Target, a fluoroacetyl-CoA thioesterase from Bacteroidota: MKKQLTTGIRGELSIIVTEKDTAARYGSGLIEVFATPAMIGLMEATAQQSVMSHLPPGSITLGTEVNIKHLKATPIGKKVICYSELKVVDGRRLEFSVQAFDEEGEIGCGTHTRFIVDKEKFINKLNTGK

Starting antibody Fv: VH: QVQLQESGPGLVKPSETLSLTCTVSGFSITKDRWHWVRQAPGKGLEWLGVIDYKGNAKYNTPFTSRLTISVDTSKNQFSLKLSSVTAADTAVYYCARSEVLTLSHWGQGTLVTVSS VL: EIVLTQSPDFQSVTPKEKVTITCRASQSIRTYLHWYQQKPDQSPKLLIKHAAYPASGIPSRFSGSGSGTDFTLTINSLEAEDAATYYCQQSKSYPWTFGQGTKLEIK

Predicted structure:
Amino acid sequence: MKKQLTTGIRGELSIIVTEKDTAARYGSGLIEVFATPAMIGLMEATAQQSVMSHLPPGSITLGTEVNIKHLKATPIGKKVICYSELKVVDGRRLEFSVQAFDEEGEIGCGTHTRFIVDKEKFINKLNTGK
Amino acid sequence: QVQLQESGPGLVKPSETLSLTCTVSGFSITKDRWHWVRQAPGKGLEWLGVIDYKGNAKYNTPFTSRLTISVDTSKNQFSLKLSSVTAADTAVYYCARSEVLTLSHWGQGTLVTVSS
Amino acid sequence: EIVLTQSPDFQSVTPKEKVTITCRASQSIRTYLHWYQQKPDQSPKLLIKHAAYPASGIPSRFSGSGSGTDFTLTINSLEAEDAATYYCQQSKSYPWTFGQGTKLEIK
């Protein structure tokens, strides 16, 4: 079955918050709660994975913008589920909505922009210093 | 596999207390939140309340004076007691697990009939 | 208390047709709206999470949309096994509430 890259593609990932995911571990804060950068990482992973099977062979996506709010703290041991939806397909530019929830409700939301690139071509540009 | 199983008497006399236990297997009750939902014959679903493993509970408004939900972490169980029952409390009672604000796993349900 | 009103209460449908069920909330619940399927003599089964995200193992013919107060469950190309009662449920605030249900039967 051929899969096309169209708006409305949805992603979902979940984690249980561990010590490695905390603001204290990231150095972005002092307490053992789910760090904003860790939530952003989960949001990017959710969006990236949601479209992976819809890309041309040899292509990947790279994150270029994250615009989110982190609304509530989540302690170690609590589950977080992140959802994404592909909202815009504009050539190689992809824009996602992202939301994350814990047992108390929404903990973060916003948008995320990624660009489709040919993996080998991109790596070659990095290796030549361009 | 997470499984929830309701148990308790299927017949309760009016004015007495309806008492049910939900046994959780395949998952620790110290995670997520645990709910009771009921369904009168031929009617829709009615949310009764929720509890977490620390014993913090919330109840649907009409039940706040009659309903107690409790948890026993050593047995991986949570329970419902509904006092002063009437025929209007005849229903199938479901226990359920909420996973991030959704009722993701349900017991098979147990019919409790209130009759003299 | 947030009241959820489903439409229609009952619908007799032909296999392979598209079915649309609506749920209206008495106040904004953003995307804290979930859909359940209950077949006769069975427990409810989670279908759609947070307005639009299918639960694990749910056939692709089921989809959800909406936010705020107006939500839709859609079954594209109805199957005979989809005869059931469908409920919406909000988790925006306690007490959690369900819609009154929509019963689908096969013609």

The site lies mostly on strands, where Ile81, Tyr83 and Phe101 offer nonpolar surface among charged residues such as Arg10, Glu12 and Lys79. A loop adds Glu103 and Glu104.

Binder residues are marked HC (heavy chain) or LC (light chain) and numbered sequentially along each chain; unmarked residues are the target's. All structures are modelled, and binding effects are predicted from them rather than measured.

## Candidate 1

Q: Give me a call on HC Arg33Trp with LC Ala52Trp: keep, cut, or indifferent?

A: Cut; predicted binding worsens sharply. Originally, HC Arg33 forms a salt bridge with Glu104, while LC Ala52 touches Arg10 and hydrogen-bonds to it through the backbone. The variant cannot be placed reliably, and neither tryptophan can be blamed individually.

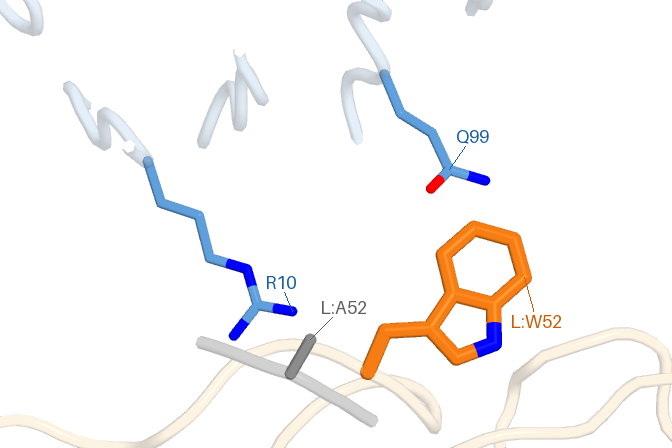
LC Ala52Trp, old side chain gray and new orange, with target Arg10 and Gln99 in blue. Here and below, any dashes link polar atoms that lie close in one sampled model; the text goes by what most predictions agree on, which may be fewer bonds.

## Candidate 2

Q: Rank LC Tyr53Val against the working design, still the starting Fv: which binds more strongly?

A: The working design, by prediction. LC Tyr53 lies against Arg10 and Tyr83. Valine keeps only Tyr83, probably because it is too short to span both.

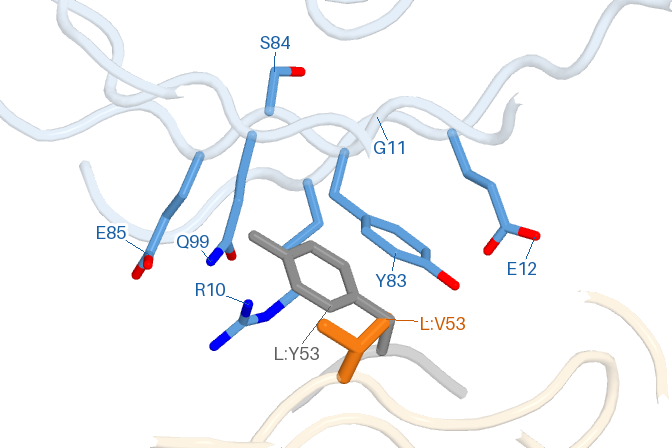
LC Tyr53Val with target residues including Arg10 and Tyr83.

## Candidate 3

Q: My budget covers only variants that improve binding. Does LC Arg30Asn qualify?

A: It doesn't; computed binding is about flat, so arginine stays. A salt bridge with Glu106 dwindles to a glancing contact, suggesting that this charge pair contributes little.

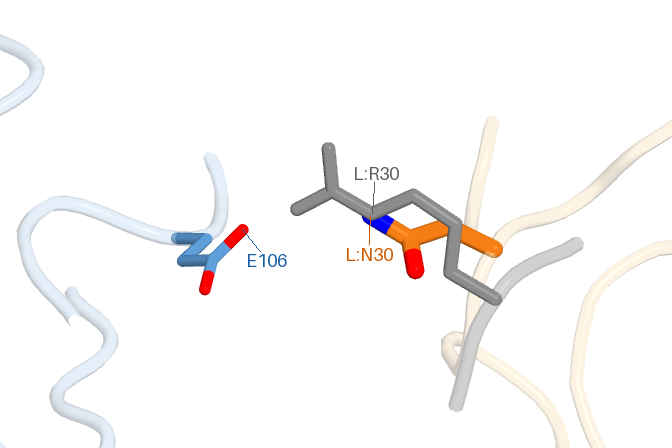
LC Arg30Asn with target Glu106.

## Candidate 4

Q: Evaluate LC His50Val against the working design.

A: It is predicted to bind better and is carried forward. Both side chains rest on Tyr83 and Phe101, but compact, nonpolar valine may suit these rings better than polar histidine. Elsewhere, HC Arg33 gains packing against Glu103, while HC Val100 loses its backbone hydrogen bond to that residue.

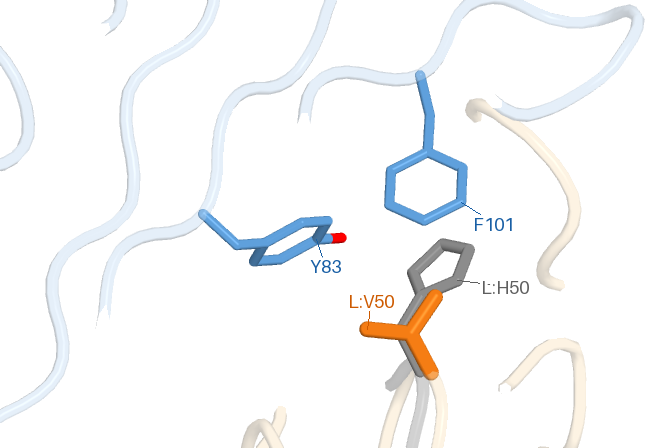
LC His50Val with target Tyr83 and Phe101.

## Candidate 5

Q: What is your call on HC Glu99Tyr: keep, cut, or indifferent?

A: Cut; modelled binding is far weaker. In CDR-H3, tyrosine preserves glutamate's packing against Lys79 and adds a hydrogen bond to Ser14, but forfeits the Lys79 salt bridge. The charge pair appears to be worth much more.

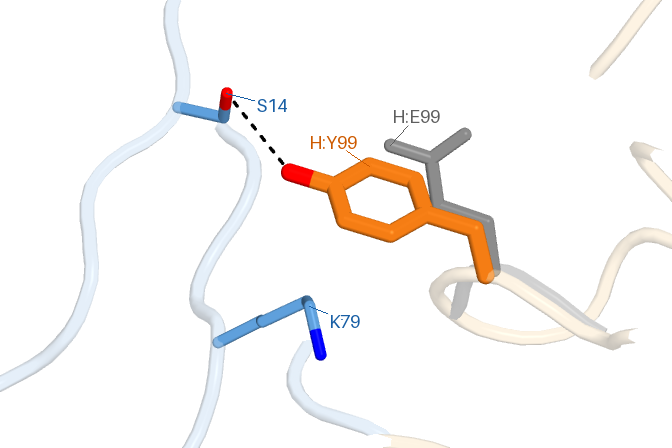
HC Glu99Tyr with target Ser14 and Lys79.

## Candidate 6

Q: Which binds more strongly, HC Asp32Leu or the working design?

A: The prediction favors the working design. This CDR-H1 aspartate only grazes Glu103, whereas leucine leans on Lys79. HC Arg33 loses its Glu103 packing, which may outweigh both the new contact and the easing of repulsion between HC Arg97 and Lys79.

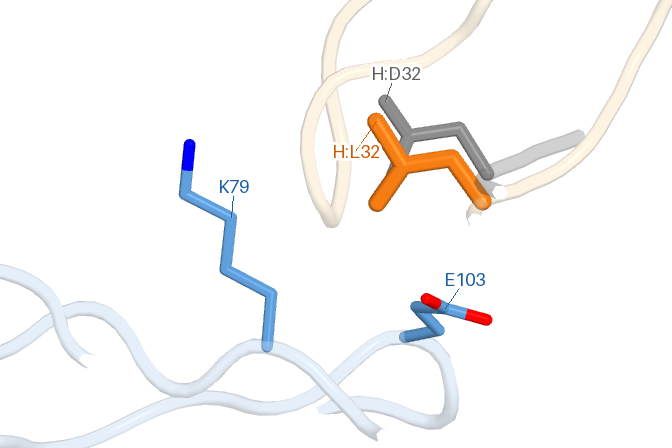
HC Asp32Leu with target Lys79 and Glu103.

## Candidate 7

Q: I can fund only stronger binders. Does HC Arg33Tyr qualify?

A: It doesn't; expected binding goes down. Tyrosine still touches Glu103, and HC Leu101 gains contact with Phe101, but the Glu104 salt bridge disappears. This acidic loop seems to prefer a positive partner.

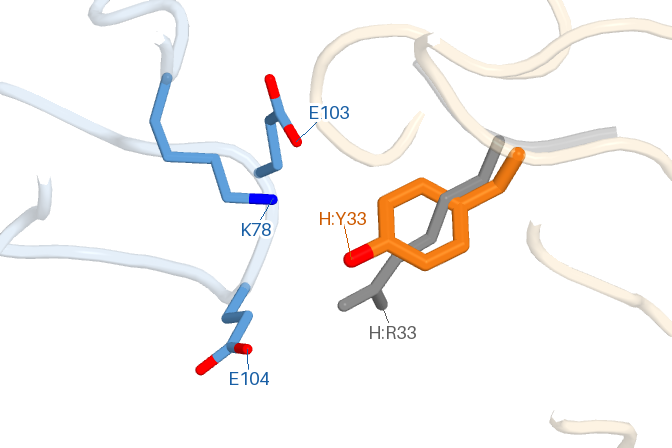
HC Arg33Tyr with target Lys78, Glu103 and Glu104.

## Candidate 8

Q: Evaluate HC Lys31Glu together with LC Tyr53Arg.

A: The pair is predicted to fall far short of the working design. HC position 31, previously without a stable contact, now meets Ile16. LC Arg53 retains tyrosine's packing and hydrogen-bonds to the Gly11 and Ser84 backbones, but puts positive charge beside Arg10. HC Glu99 also ends up near Glu12. Repulsion may outweigh the gains, including a salt bridge from HC Asp32 to Lys79, though the mutations' effects cannot be separated.

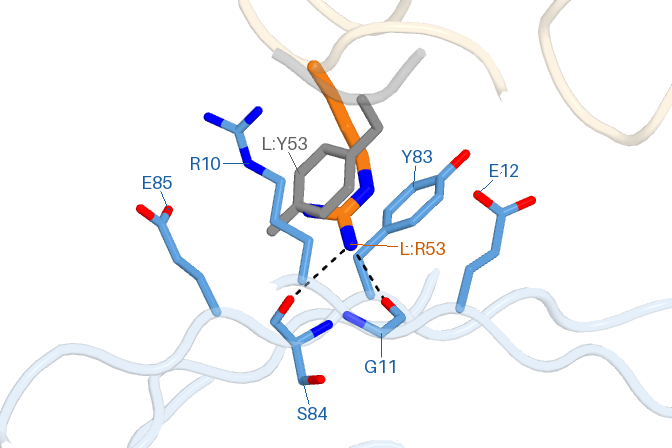
LC Tyr53Arg with target residues including Arg10, Gly11, Tyr83 and Ser84.

## Candidate 9

Q: Keep, cut, or indifferent: HC Arg33Phe?

A: Cut; computed binding drops steeply. Like tyrosine, phenylalanine maintains contact with Glu103 but cannot replace arginine's salt bridge to Glu104, again pointing to a need for charge.

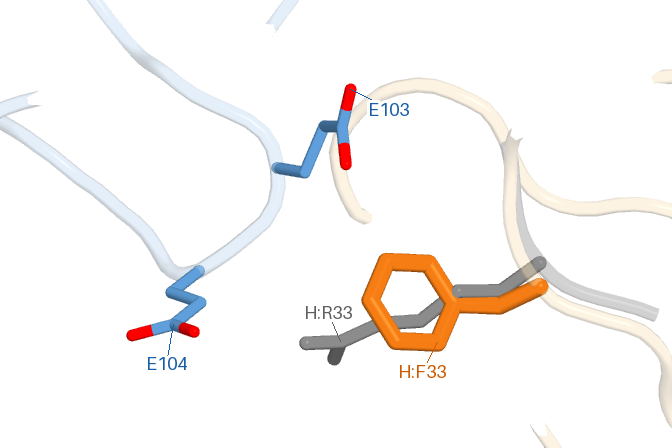
HC Arg33Phe with target Glu103 and Glu104.

## Candidate 10

Q: Rank HC Leu101His against the working design.

A: The working design is modelled as much stronger. Leucine sits against Gly105; histidine instead contacts Phe101 and Tyr83, hydrogen-bonding to the latter, while HC Asp32 gains a Lys79 salt bridge. These gains do not explain the result, although burying a polar ring may be costly.

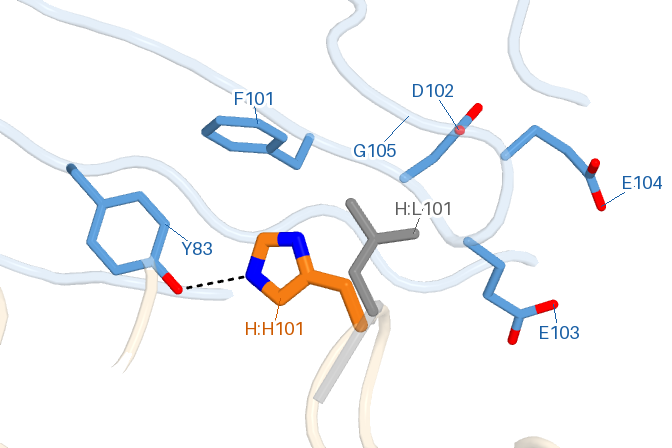
HC Leu101His with target residues including Tyr83, Phe101 and Gly105.

## Candidate 11

Q: Does HC Val100Phe qualify for a budget reserved for improvements?

A: No; predicted binding falls greatly. Valine nestles among Lys79, Ile81, Phe101 and Asp102. Phenylalanine trades Phe101 for Val80, and neighboring contacts shift, with HC Arg33 losing its Glu103 packing. The ring is probably too bulky here.

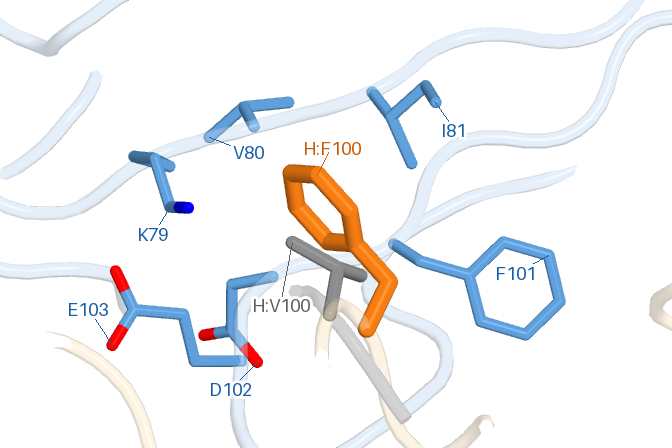
HC Val100Phe with target residues including Lys79, Val80, Ile81 and Phe101.

## Candidate 12

Q: How does HC Arg33Lys with HC Tyr53Asp compare with the working design?

A: It is expected to bind better, and both mutations are adopted. HC Lys33 preserves the Glu103 packing and Glu104 salt bridge. In CDR-H2, where tyrosine had no consistent contact, HC Asp53 pairs with Lys78, albeit near the like-charged Glu103. HC Leu101 also gains Phe101, and HC Arg97 no longer sits close to Lys79. The new salt bridge plausibly helps, but neither mutation is tested alone.

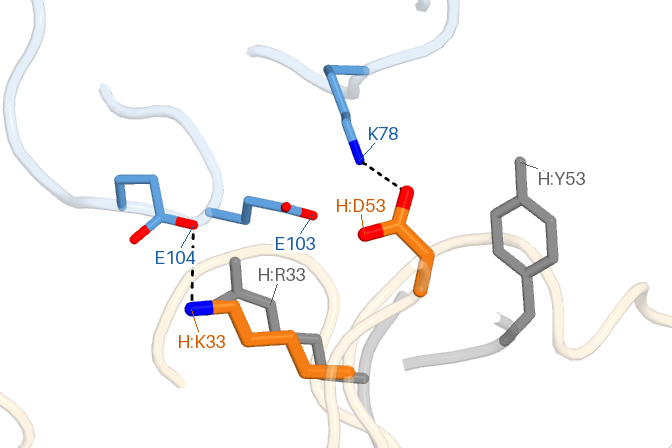
HC Arg33Lys and HC Tyr53Asp with target Lys78, Glu103 and Glu104.

## Candidate 13

Q: Give me a call on HC Leu101Phe.

A: Cut; modelled binding is far worse. Leucine fits against Phe101 and Gly105, whereas the variant yields no trustworthy structure. Together with the histidine result, this suggests that rings fit poorly here.

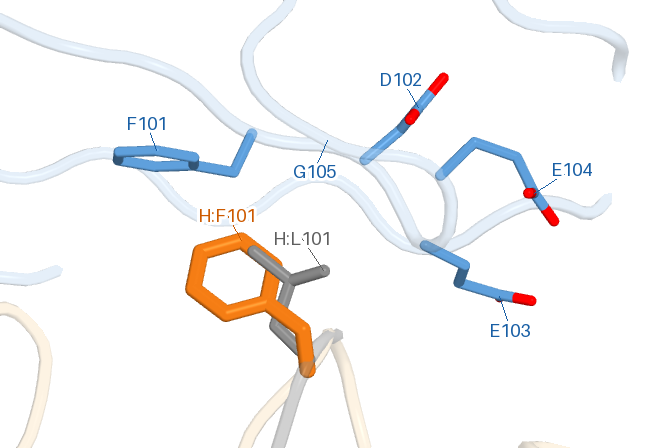
HC Leu101Phe with target residues including Phe101 and Gly105.

## Candidate 14

Q: Which ranks higher, HC Glu99Asp or the working design?

A: The working design, by a wide predicted margin. Glutamate both touches Lys79 and pairs with its charge. With aspartate the binding geometry is uncertain, but since it keeps the charge and is one carbon shorter, reach probably matters too.

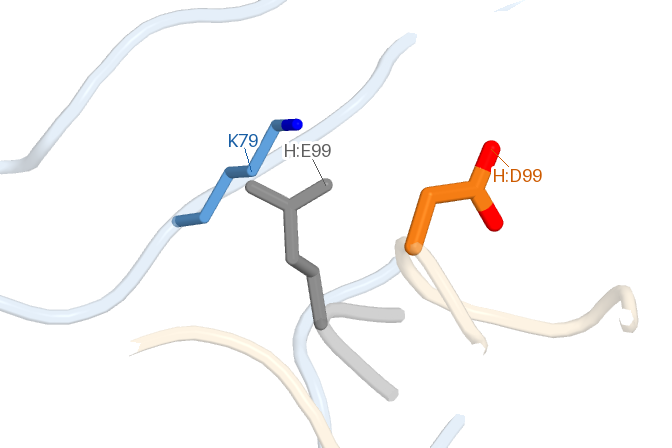
HC Glu99Asp with target Lys79.

## Candidate 15

Q: Only gains in binding get funded. Does LC Thr31Asn qualify?

A: It qualifies; computed binding rises, and the mutation joins the working design. This CDR-L1 threonine has no lasting target contact, while asparagine hydrogen-bonds to Gln99, probably because its amide reaches farther.

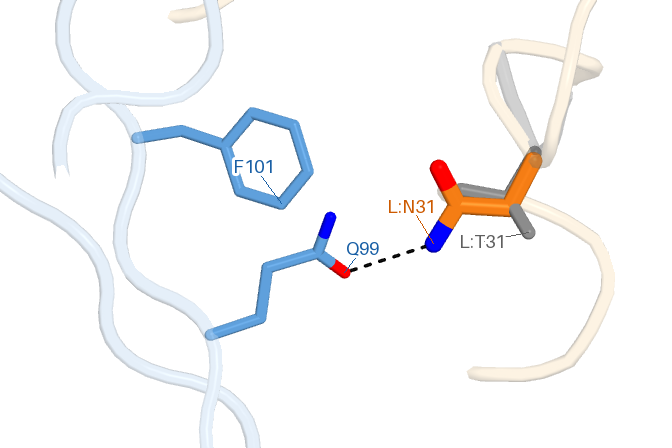
LC Thr31Asn with target Gln99 and Phe101.

## Candidate 16

Q: Evaluate LC Lys49Val against the working design.

A: It is predicted to underperform badly. Although a framework residue, LC Lys49 forms a salt bridge with Glu12. The variant has no dependable model, but valine cannot supply that charge, a likely reason for the loss.

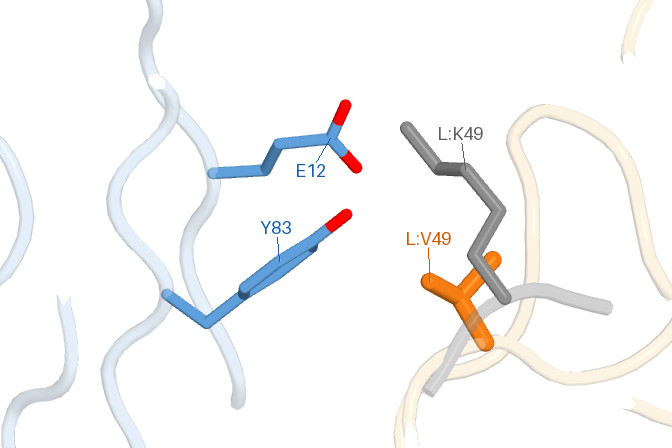
LC Lys49Val with target Glu12 and Tyr83.

## Candidate 17

Q: HC Glu99Trp with LC Tyr53Leu: keep, cut, or indifferent?

A: Cut; expected binding worsens severely. The mutations remove the acid paired with Lys79 and a tyrosine that contacts Arg10, Tyr83 and, by now, the Ser84 backbone. The new contacts cannot be established. Earlier single mutations suggest that either change could contribute.

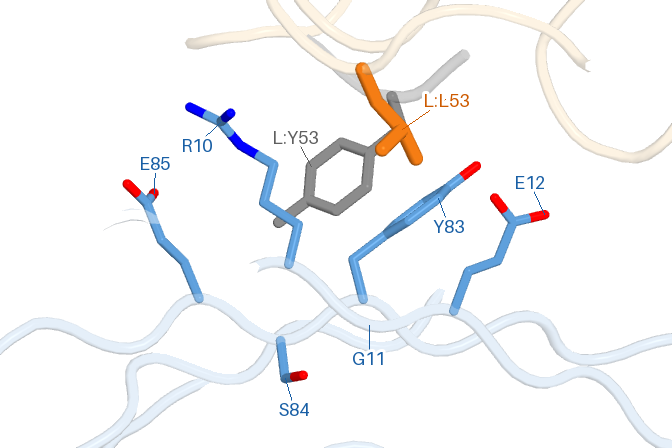
LC Tyr53Leu with target residues including Arg10, Tyr83 and Ser84.

## What the target wants

The best design overall: VH: QVQLQESGPGLVKPSETLSLTCTVSGFSITKDKWHWVRQAPGKGLEWLGVIDDKGNAKYNTPFTSRLTISVDTSKNQFSLKLSSVTAADTAVYYCARSEVLTLSHWGQGTLVTVSS VL: EIVLTQSPDFQSVTPKEKVTITCRASQSIRNYLHWYQQKPDQSPKLLIKVAAYPASGIPSRFSGSGSGTDFTLTINSLEAEDAATYYCQQSKSYPWTFGQGTKLEIK

It carries HC Arg33Lys, HC Tyr53Asp, LC Thr31Asn and LC His50Val. Its interface is modelled with confidence, and its predicted binding is far better than the starting Fv's.

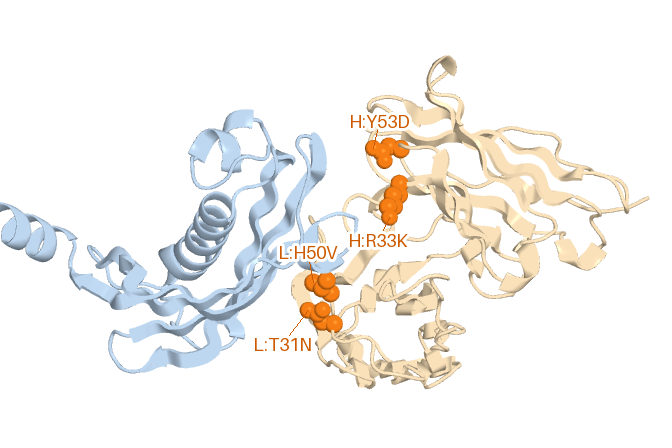
The final complex, target pale blue and binder pale orange, with mutated side chains as orange spheres.

The predictions favor modestly sized aliphatic side chains at HC Val100, HC Leu101 and LC Val50, covering Ile81, Tyr83 and Phe101. Beside them, they favor LC Tyr53 spanning Arg10 and Tyr83, and an amide at LC position 31 for Gln99.

They also favor complementary charges: glutamate at HC position 99 for Lys79, lysine or arginine at HC position 33 for Glu104, LC Lys49 for Glu12, and possibly HC Asp53 for Lys78. The salt bridge from LC Arg30 to Glu106 appears dispensable.

They argue against rings at HC positions 33, 99, 100 and 101, leucine at HC position 32, shortening HC Glu99 or LC Tyr53, and removing the charge of LC Lys49.